The target is a bacterial sugar phosphate isomerase/epimerase.

Target sequence: MPIDIHQLVDNGVEETLRPLQTQGLSVCQIGAFGFNPLLPGEAEAAMLRRAIEMAPDTGCPYIVINGGNYHASGFLHGDVRNFTDHALQTIASYLSPFVEKAEKHSVKLSIEPYLKGAINTPERFLALKKLISSDALCVNVDVTSFYDYRAMWDPAPVVENTCKMLAGHYGLGHIKDLVLREGFHIHIDLAPLGSSRTDWSQVLSLMAPHMPEDSWLILEHVSSPDEAARSLQALRDAATQAGVELV

Starting binder: GKKKIRLLIEFESDDPLDSVSFANVKPKSEDDLEFIVPNPSSIKEKKDKINDSDLSDKDKKKKRQKLFNALAEIIAKVNKGDFDEAKKILKEN

The two are predicted to dock like this:
């Protein structure tokens, strides 16, 4: 089960784990989505420091953070300043003490990538990783989060590049799909698995060697039981073709 | 041996209403697939109502913990295919 950072920090480890263990569930990620290294806040910083100290006792090594956005919308808007080398240097300077603390506590800070944010390509994550050389900094690998407009026509090269470039830096894995709507102008939306030209057998075969043993692949944006059943069958078929076992 | 990936299905709906979508997926191995009830606008709305209330910080924490406990139970019911009971727990919280 994914958990919010406020659940962990405000209520403690015991109150977080007891209801999950009673139900046979575990913590798969700790979401610190309010933490933004380009719009830092004292409260968010204090919470992240505490979560890094507490996370080992949950059995979950992954705390997910925003990689940086100069816009105050979280993930919903962007700012042109996000895409500069200066933004990466600012992020690196601010994150370094948190990454050092995470390393000492055997915790990983996993950046959520998105097109509007400062970490919107594999290359920009690797540029940040060069400034913060630590195994405690990783990235959520979600191949469709790295799609620009042209990748909607030919995703295979972007999938291969993303999965191979980020090798050794995987935190959690995510799967979602997109649709390019018909029209004169570009309109890309979330859509059920199978809506794009993405080859999910290619995705699974490329991600599997690099997925940490303590990580999860999360299929997101499922809207119905029937969609879940179809999507699961499609992923099982893709896994068979890729020589991957879904567990 | 074959490479293994632990798969989790998360229901995220853009529906602003209290509809919760469930899947009955039975895992094939000792490493069970976890179904997570989507984080729909209704769960966020319930959290926002608690946080925006006139309650003390202590009482807000208690209510947030009660909601968290209910969510864990909802997920477990969905994983077992007990969808009517999962919907009842969601409605009661």
């Amino acid at each position: 089960m994914p958990i919010d950072i406020h659940q962990l920090v405000d209520n403690g480890v015991e109150e977080t784990l007891r209801p999950l263990q009673t139900q046979g569930l575990s913590v798969c990620q700790i979401g610190a989505f309010g933490f933004n290294p380009l719009l830092p806040g004292e409260a968010e910083a204090a919470m992240l420091r505490r979560a890094i100290e507490m996370a080992p006792d949950t059995g979950c090594p992954y705390i997910v953070i925003n990689g940086g956005n100069y816009h105050a919308s979280g993930f919903l808007h962007g700012d042109v300043r996000n895409f500069t080398d200066h933004a990466l240097q600012t992020i690196a300077s601010y994150l370094s003490p948190f990454v050092e603390k995470a390393e000492k506590h055997s915790v990983k800070l996993s950046i959520e990538p998105y097109l509007k944010g400062a970490i919107n390509t594999p290359e920009r994550f690797l540029a940040l990783k060069k400034l913060i050389s630590s195994d405690a900094l990783c990235v959520n690998v979600d191949v469709t989060s790295f799609y620009d407009y042209r990748a909607m026509w030919d995703p295979a090269p972007v999938v291969e590049n993303t999965c191979k470039m980020l090798a050794g830096h995987y935190g959690l894995g995510h799967i979602k799909d997109l649709v390019l709507r018909e029209g004169f102008h570009i309109h890309i939306d979330l859509a059920p698995l199978g809506s794009s030209r993405t080859d999910w057998s290619q995705v699974l075969s490329l991600m599997a060697p690099h997925m940490p043993e303590d990580s999860w692949l999360i299929l997101e944006h499922v809207s119905s039981p029937d969609e879940a059943a179809r999507s699961l069958q499609a992923l099982r078929d893709a896994a068979t073709q890729a020589g991957v076992e879904l567990v | 041996g074959k490479k293994k990936i632990r798969l989790l299905i998360e229901f995220e709906s853009d529906d602003p209403l209290d509809s919760v979508s469930f899947a009955n997926v039975k895992p094939k191995s000792e490493d069970d697939l976890e179904f997570i009830v989507p984080n729909p606008s209704s769960i966020k709305e319930k959290k926002d109502k608690i946080n925006d209330s006139d309650l003390s910080d202590k009482d807000k924490k208690k209510k947030r913990q009660k909601l968290f406990n209910a969510l864990a139970e909802i997920i477990a019911k969905v994983n077992k295919g007990d969808f009517d009971e999962a919907k009842k727990i969601l409605k009661e919280n």

All structures and effects on binding described here are computed predictions, not measurements.

Problem: What does proline in place of Phe68 do in the binder's second helix?

Solution: The mutant ranks far lower than the starting design. Phe68 nestles among the target's Met1, Ile3, Gln7, Thr16, Pro19 and Leu20, whereas the proline version has no reliable bound structure. Proline probably both empties this largely nonpolar site and distorts the helix.

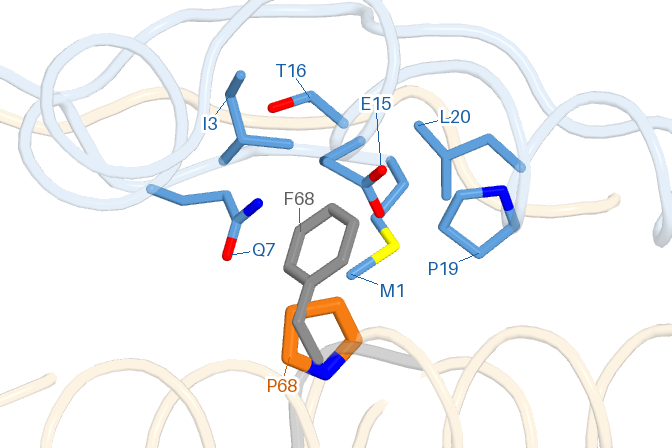
Proline (orange) in place of Phe68 (gray), overlaid on the earlier pose, with target residues including Met1, Pro19 and Leu20 in blue. These views use one predicted model apiece and draw its polar contacts as dashes; the text follows the consensus of the predictions, so the two can differ.

Problem: How does leucine in place of Gln65, on the same helix, fare?

Solution: It is expected to reduce affinity. Gln65 hydrogen-bonds to the target's Gln7 and the backbone of Glu15, and rests against Asn11. Leucine's side chain cannot make those bonds, which may be why the binder's placement becomes uncertain.

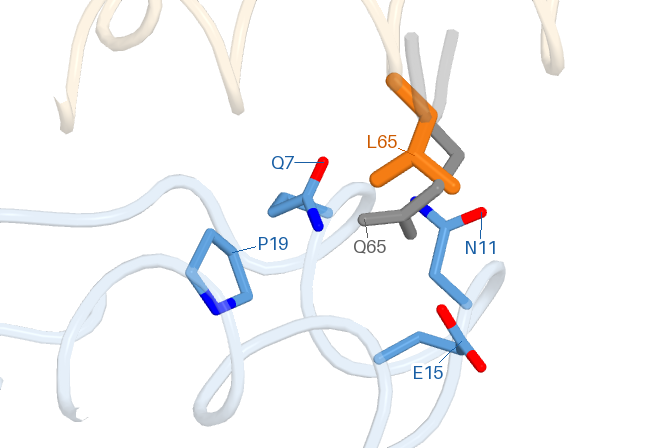
Leucine in place of Gln65, with target Gln7, Asn11, Glu15 and Pro19.

Problem: What about valine in place of Lys28, in a binder loop?

Solution: The predicted loss is large. Lys28 has no consistent contact with the target, yet the mutant cannot be positioned with confidence. The contacts do not explain this result.

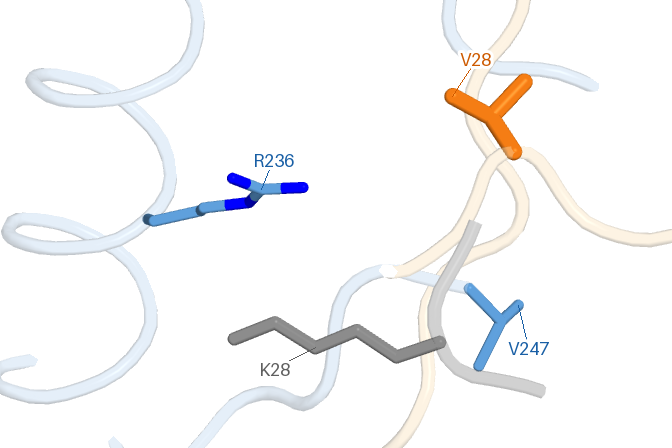
Valine in place of Lys28, overlaid on the earlier pose, with target Arg236 and Val247.

Problem: Back on the second helix, what happens with leucine in place of Ala72?

Solution: This substitution is predicted to diminish binding sharply. Ala72 sits against the target's Pro19, and no convincing complex emerges with leucine. There is probably room for a methyl group here but too little for a bulky, branched chain.

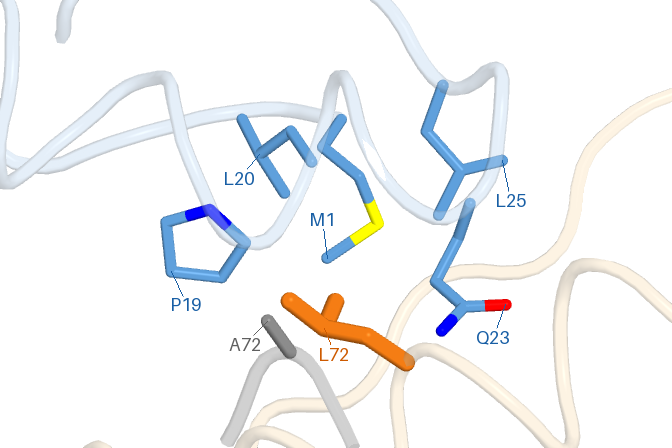
Leucine in place of Ala72, with target Met1, Pro19, Leu20, Gln23 and Leu25.

Problem: Aspartate in place of Arg64 reverses a charge on that helix. What follows?

Solution: The mutant ranks much lower. Arg64 only grazes the target's Asp10, but aspartate leaves the binding geometry unresolved. Repulsion between the two acidic side chains is a plausible cause.

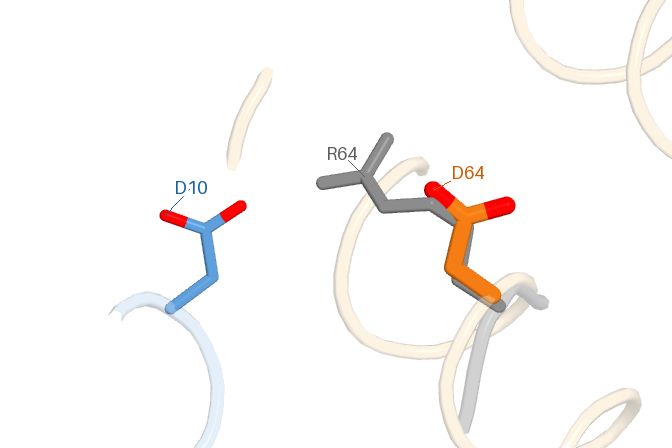
Aspartate in place of Arg64, overlaid on the earlier pose, with target Asp10.

Problem: How does asparagine in place of Glu73, farther along the helix, compare?

Solution: It brings a predicted loss. Glu73 lies against the target's Gln23, which the shorter asparagine hardly reaches, and the binder's Leu71 also loses touch with target Met1. Side-chain length may help keep this stretch seated.

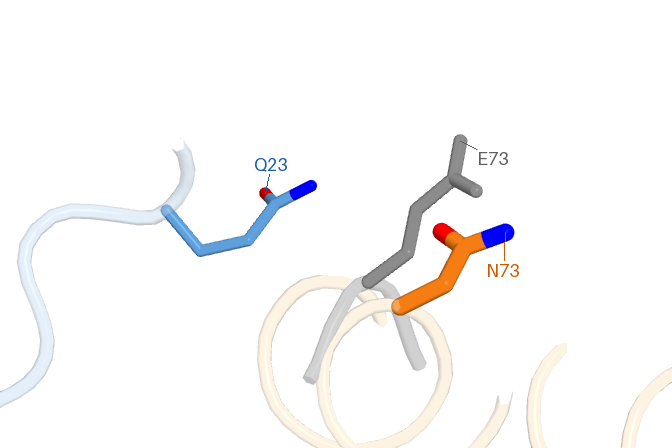
Asparagine in place of Glu73, with target Gln23.

Problem: What is the effect of methionine in place of Asp31, in the binder's first helix?

Solution: It is expected to reduce affinity greatly. Asp31 makes no lasting contact with the target, and the methionine mutant has no dependable pose, so the contacts offer no explanation.

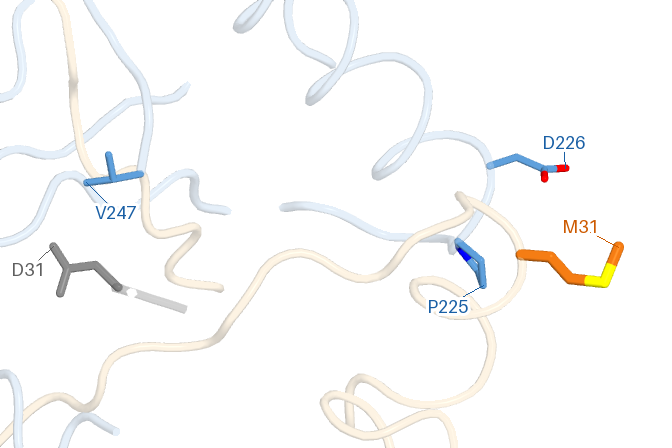
Methionine in place of Asp31, overlaid on the earlier pose, with target Pro225, Asp226 and Val247.

Problem: What comes of arginine in place of Lys61, in the second helix?

Solution: Predicted binding is about the same, and the substitution is not kept. Lys61 brushes the target's Asp10 and Asn11. Arginine retains the positive charge and settles more fully against Asp10, but binder Leu71 parts from target Met1, perhaps offsetting any benefit.

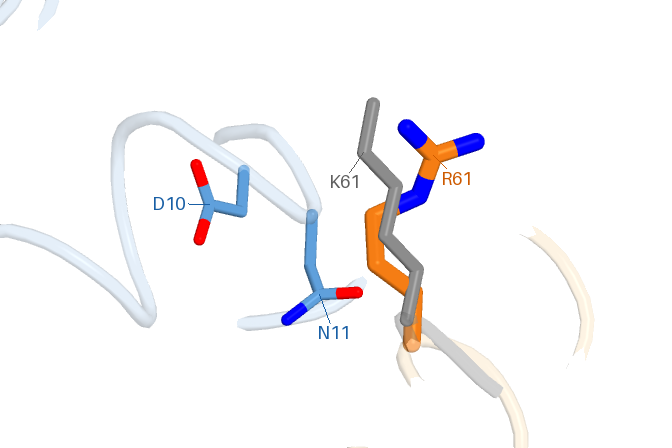
Arginine in place of Lys61, with target Asp10 and Asn11.

Problem: On the binder's first strand, what does leucine in place of Phe11 do?

Solution: The ranking hardly moves, so Phe11 stays. Its ring touches the target's Val222, Ser224 and Ala228, and leucine gives up only Ala228. A smaller hydrophobic side chain seems to serve about as well.

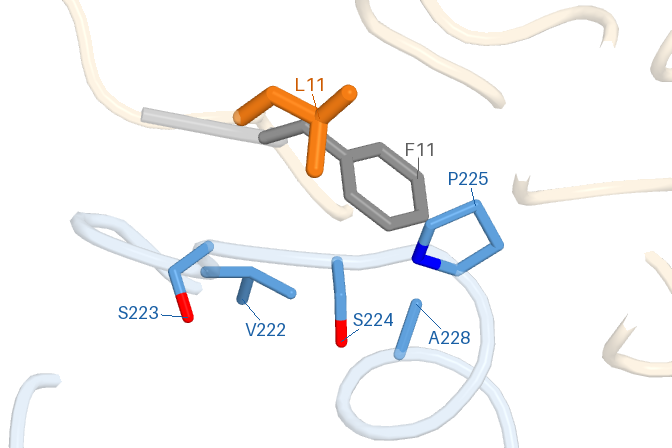
Leucine in place of Phe11, with target residues including Val222, Ser224 and Ala228.

Problem: And valine in place of Phe22, on the second strand?

Solution: Expected affinity is essentially unchanged, and the starting sequence remains the working design. Phe22 skims the target's Pro225, while valine fits against both Ser224 and Pro225. Closer contact here apparently adds little.

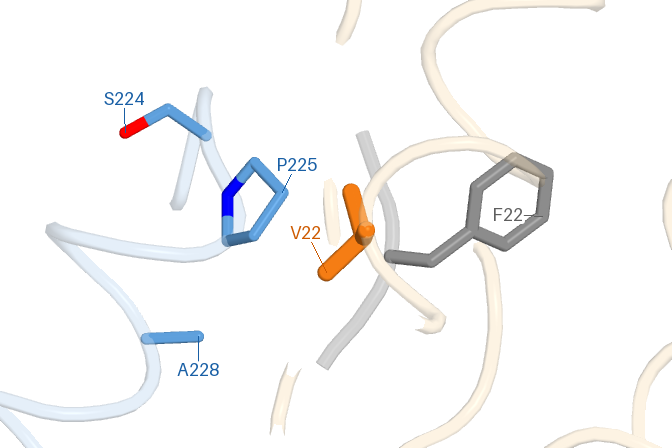
Valine in place of Phe22, with target Ser224, Pro225 and Ala228.

Problem: How does the second helix respond to leucine in place of Ala76?

Solution: A large predicted loss results. Ala76 meets the target's Gln23, and with leucine no trustworthy bound arrangement is found. As at position 72, one turn away, the helix probably lies too close to the target for the extra bulk.

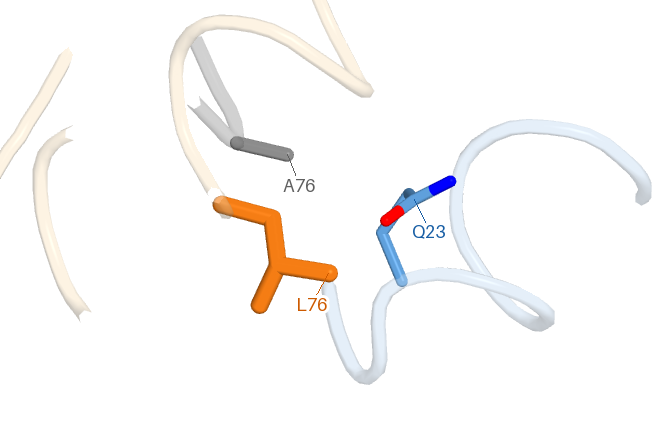
Leucine in place of Ala76, with target Gln23.

Problem: What happens with asparagine in place of Gln65, on the same helix?

Solution: The mutant ranks far lower. Glutamine's hydrogen bonds to target Gln7 and Glu15 give way to an ill-defined complex. Asparagine keeps the amide but is one carbon shorter, so this result and the leucine one together suggest that both reach and polarity matter.

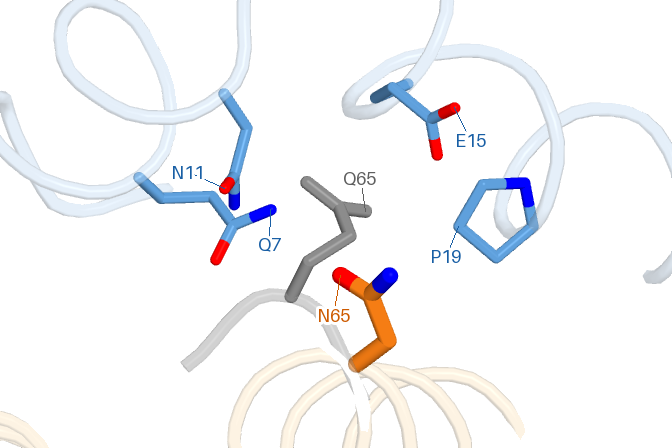
Asparagine in place of Gln65, with target Gln7, Asn11, Glu15 and Pro19.

Problem: What does tryptophan in place of Phe68 do in that helix?

Solution: It is predicted to boost binding greatly, and this mutant becomes the working design. Tryptophan keeps phenylalanine's contacts with target Met1, Ile3, Gln7, Thr16, Pro19 and Leu20, and adds a hydrogen bond to the backbone of Thr16. Its indole probably suits the site by pairing a broad nonpolar face with an NH donor that phenylalanine lacks.

Elsewhere, binder Arg6 gains a hydrogen bond to the backbone of target Glu213, while binder Asn24 bonds to the backbone of target Leu246 and touches Val247. In exchange, binder Gln65 lets go of target Gln7 and Asn11, and binder Leu71 of target Met1.

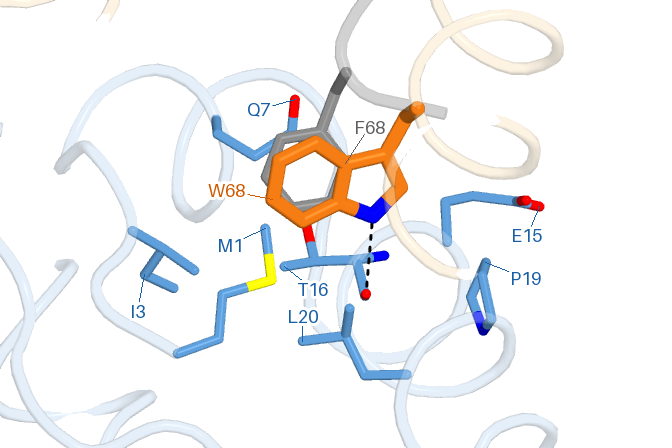
Tryptophan in place of Phe68, with target residues including Met1, Ile3, Thr16, Pro19 and Leu20.

Problem: With Trp68 now in the binder, how does asparagine in place of Gln65 fare?

Solution: Again, it is expected to reduce affinity steeply. Gln65 leans on target Glu15 and hydrogen-bonds to its backbone, whereas asparagine bonds to its side chain. Contacts also vanish between binder Asn24 and target Val247, and between binder Leu33 and target Ala229. Glutamine's reach to the backbone may be what counts.

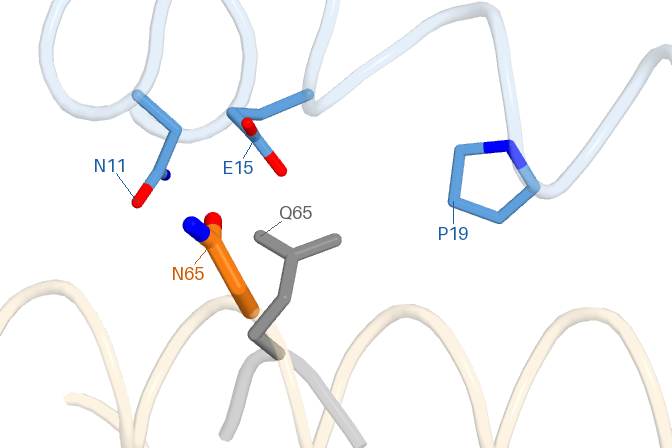
Asparagine in place of Gln65, with target Asn11, Glu15 and Pro19.

Problem: What about methionine in place of Leu8, on the binder's first strand?

Solution: This mutant ranks far lower than the working design. Leu8 pairs its backbone with target Leu217 and Leu219 and tucks its side chain against Pro2, Cys28, Trp216 and Ile218. Methionine yields no clear binding mode. Although also hydrophobic, its longer, more flexible chain may fit less well than branched leucine.

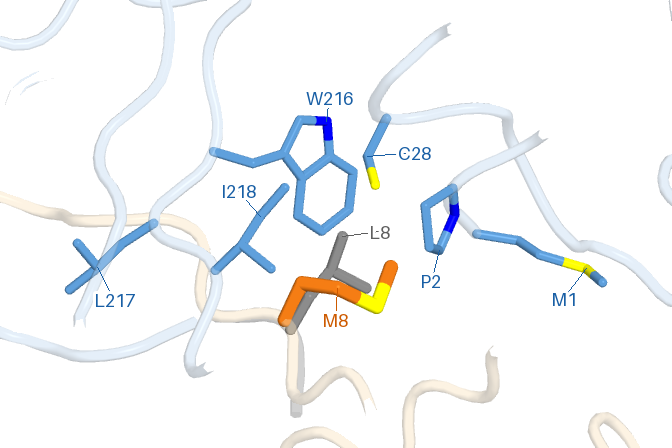
Methionine in place of Leu8, with target residues including Pro2, Cys28, Trp216 and Ile218.

Problem: What is the effect of lysine in place of Pro38, in the binder's first helix?

Solution: It gives a predicted gain and joins the working design. Neither residue makes a persistent contact with the target. Binder Phe11 trades target Val222 for Ala228, and binder Leu8 loses target Pro2 and Ile218, shifts that do not readily explain the result. The benefit may be indirect, since lysine generally suits a helix better than proline.

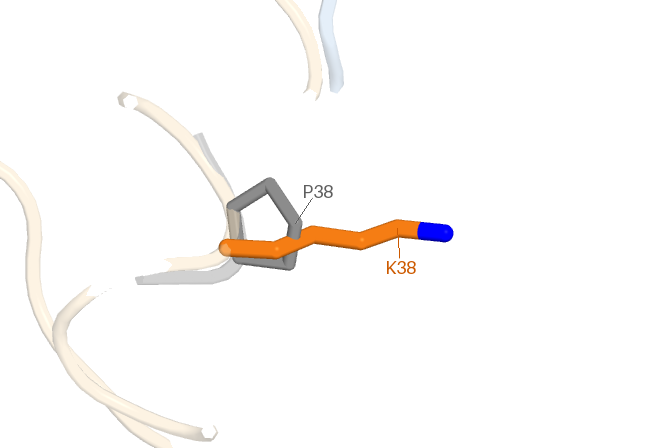
Lysine in place of Pro38, with no target residue near enough to show.

The best design overall carries tryptophan in place of Phe68 and lysine in place of Pro38. It ranks far higher than the start, and its interface is predicted with confidence.

Final binder: GKKKIRLLIEFESDDPLDSVSFANVKPKSEDDLEFIVKNPSSIKEKKDKINDSDLSDKDKKKKRQKLWNALAEIIAKVNKGDFDEAKKILKEN

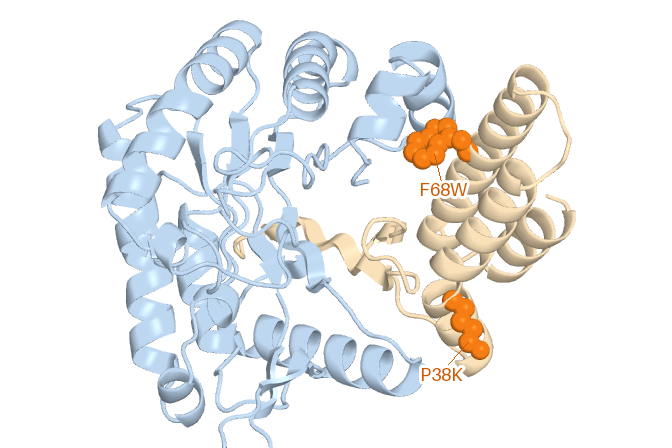
The final complex, with the target pale blue, the binder pale orange, and the binder's Lys38 and Trp68 side chains as orange spheres.

For this target, the predictions favor a binder that grips with both a strand and a helix. Binder residues Lys3 to Glu10 make backbone hydrogen bonds with the target's Leu217, Leu219 and His221 on one side and Glu245 and Val247 on the other. The binder's Ile5, Leu7, Leu8 and Ile9 add hydrophobic contact. Position 8 prefers leucine to methionine, while position 11 accepts phenylalanine or leucine.

On the binder's second helix, the favored anchor is tryptophan at 68, covering a nonpolar patch while bonding to the target's backbone. Around it, the predictions prefer glutamine's long amide at 65, small alanines at 72 and 76, and glutamate over asparagine at 73. They argue against proline at 38 or 68, a negative charge at 64, and leucine at 65, 72 or 76. Hydrophobic replacements for the binder's Lys28 and Asp31 also call for caution, as those tried bring large predicted losses even though neither original residue steadily touches the target.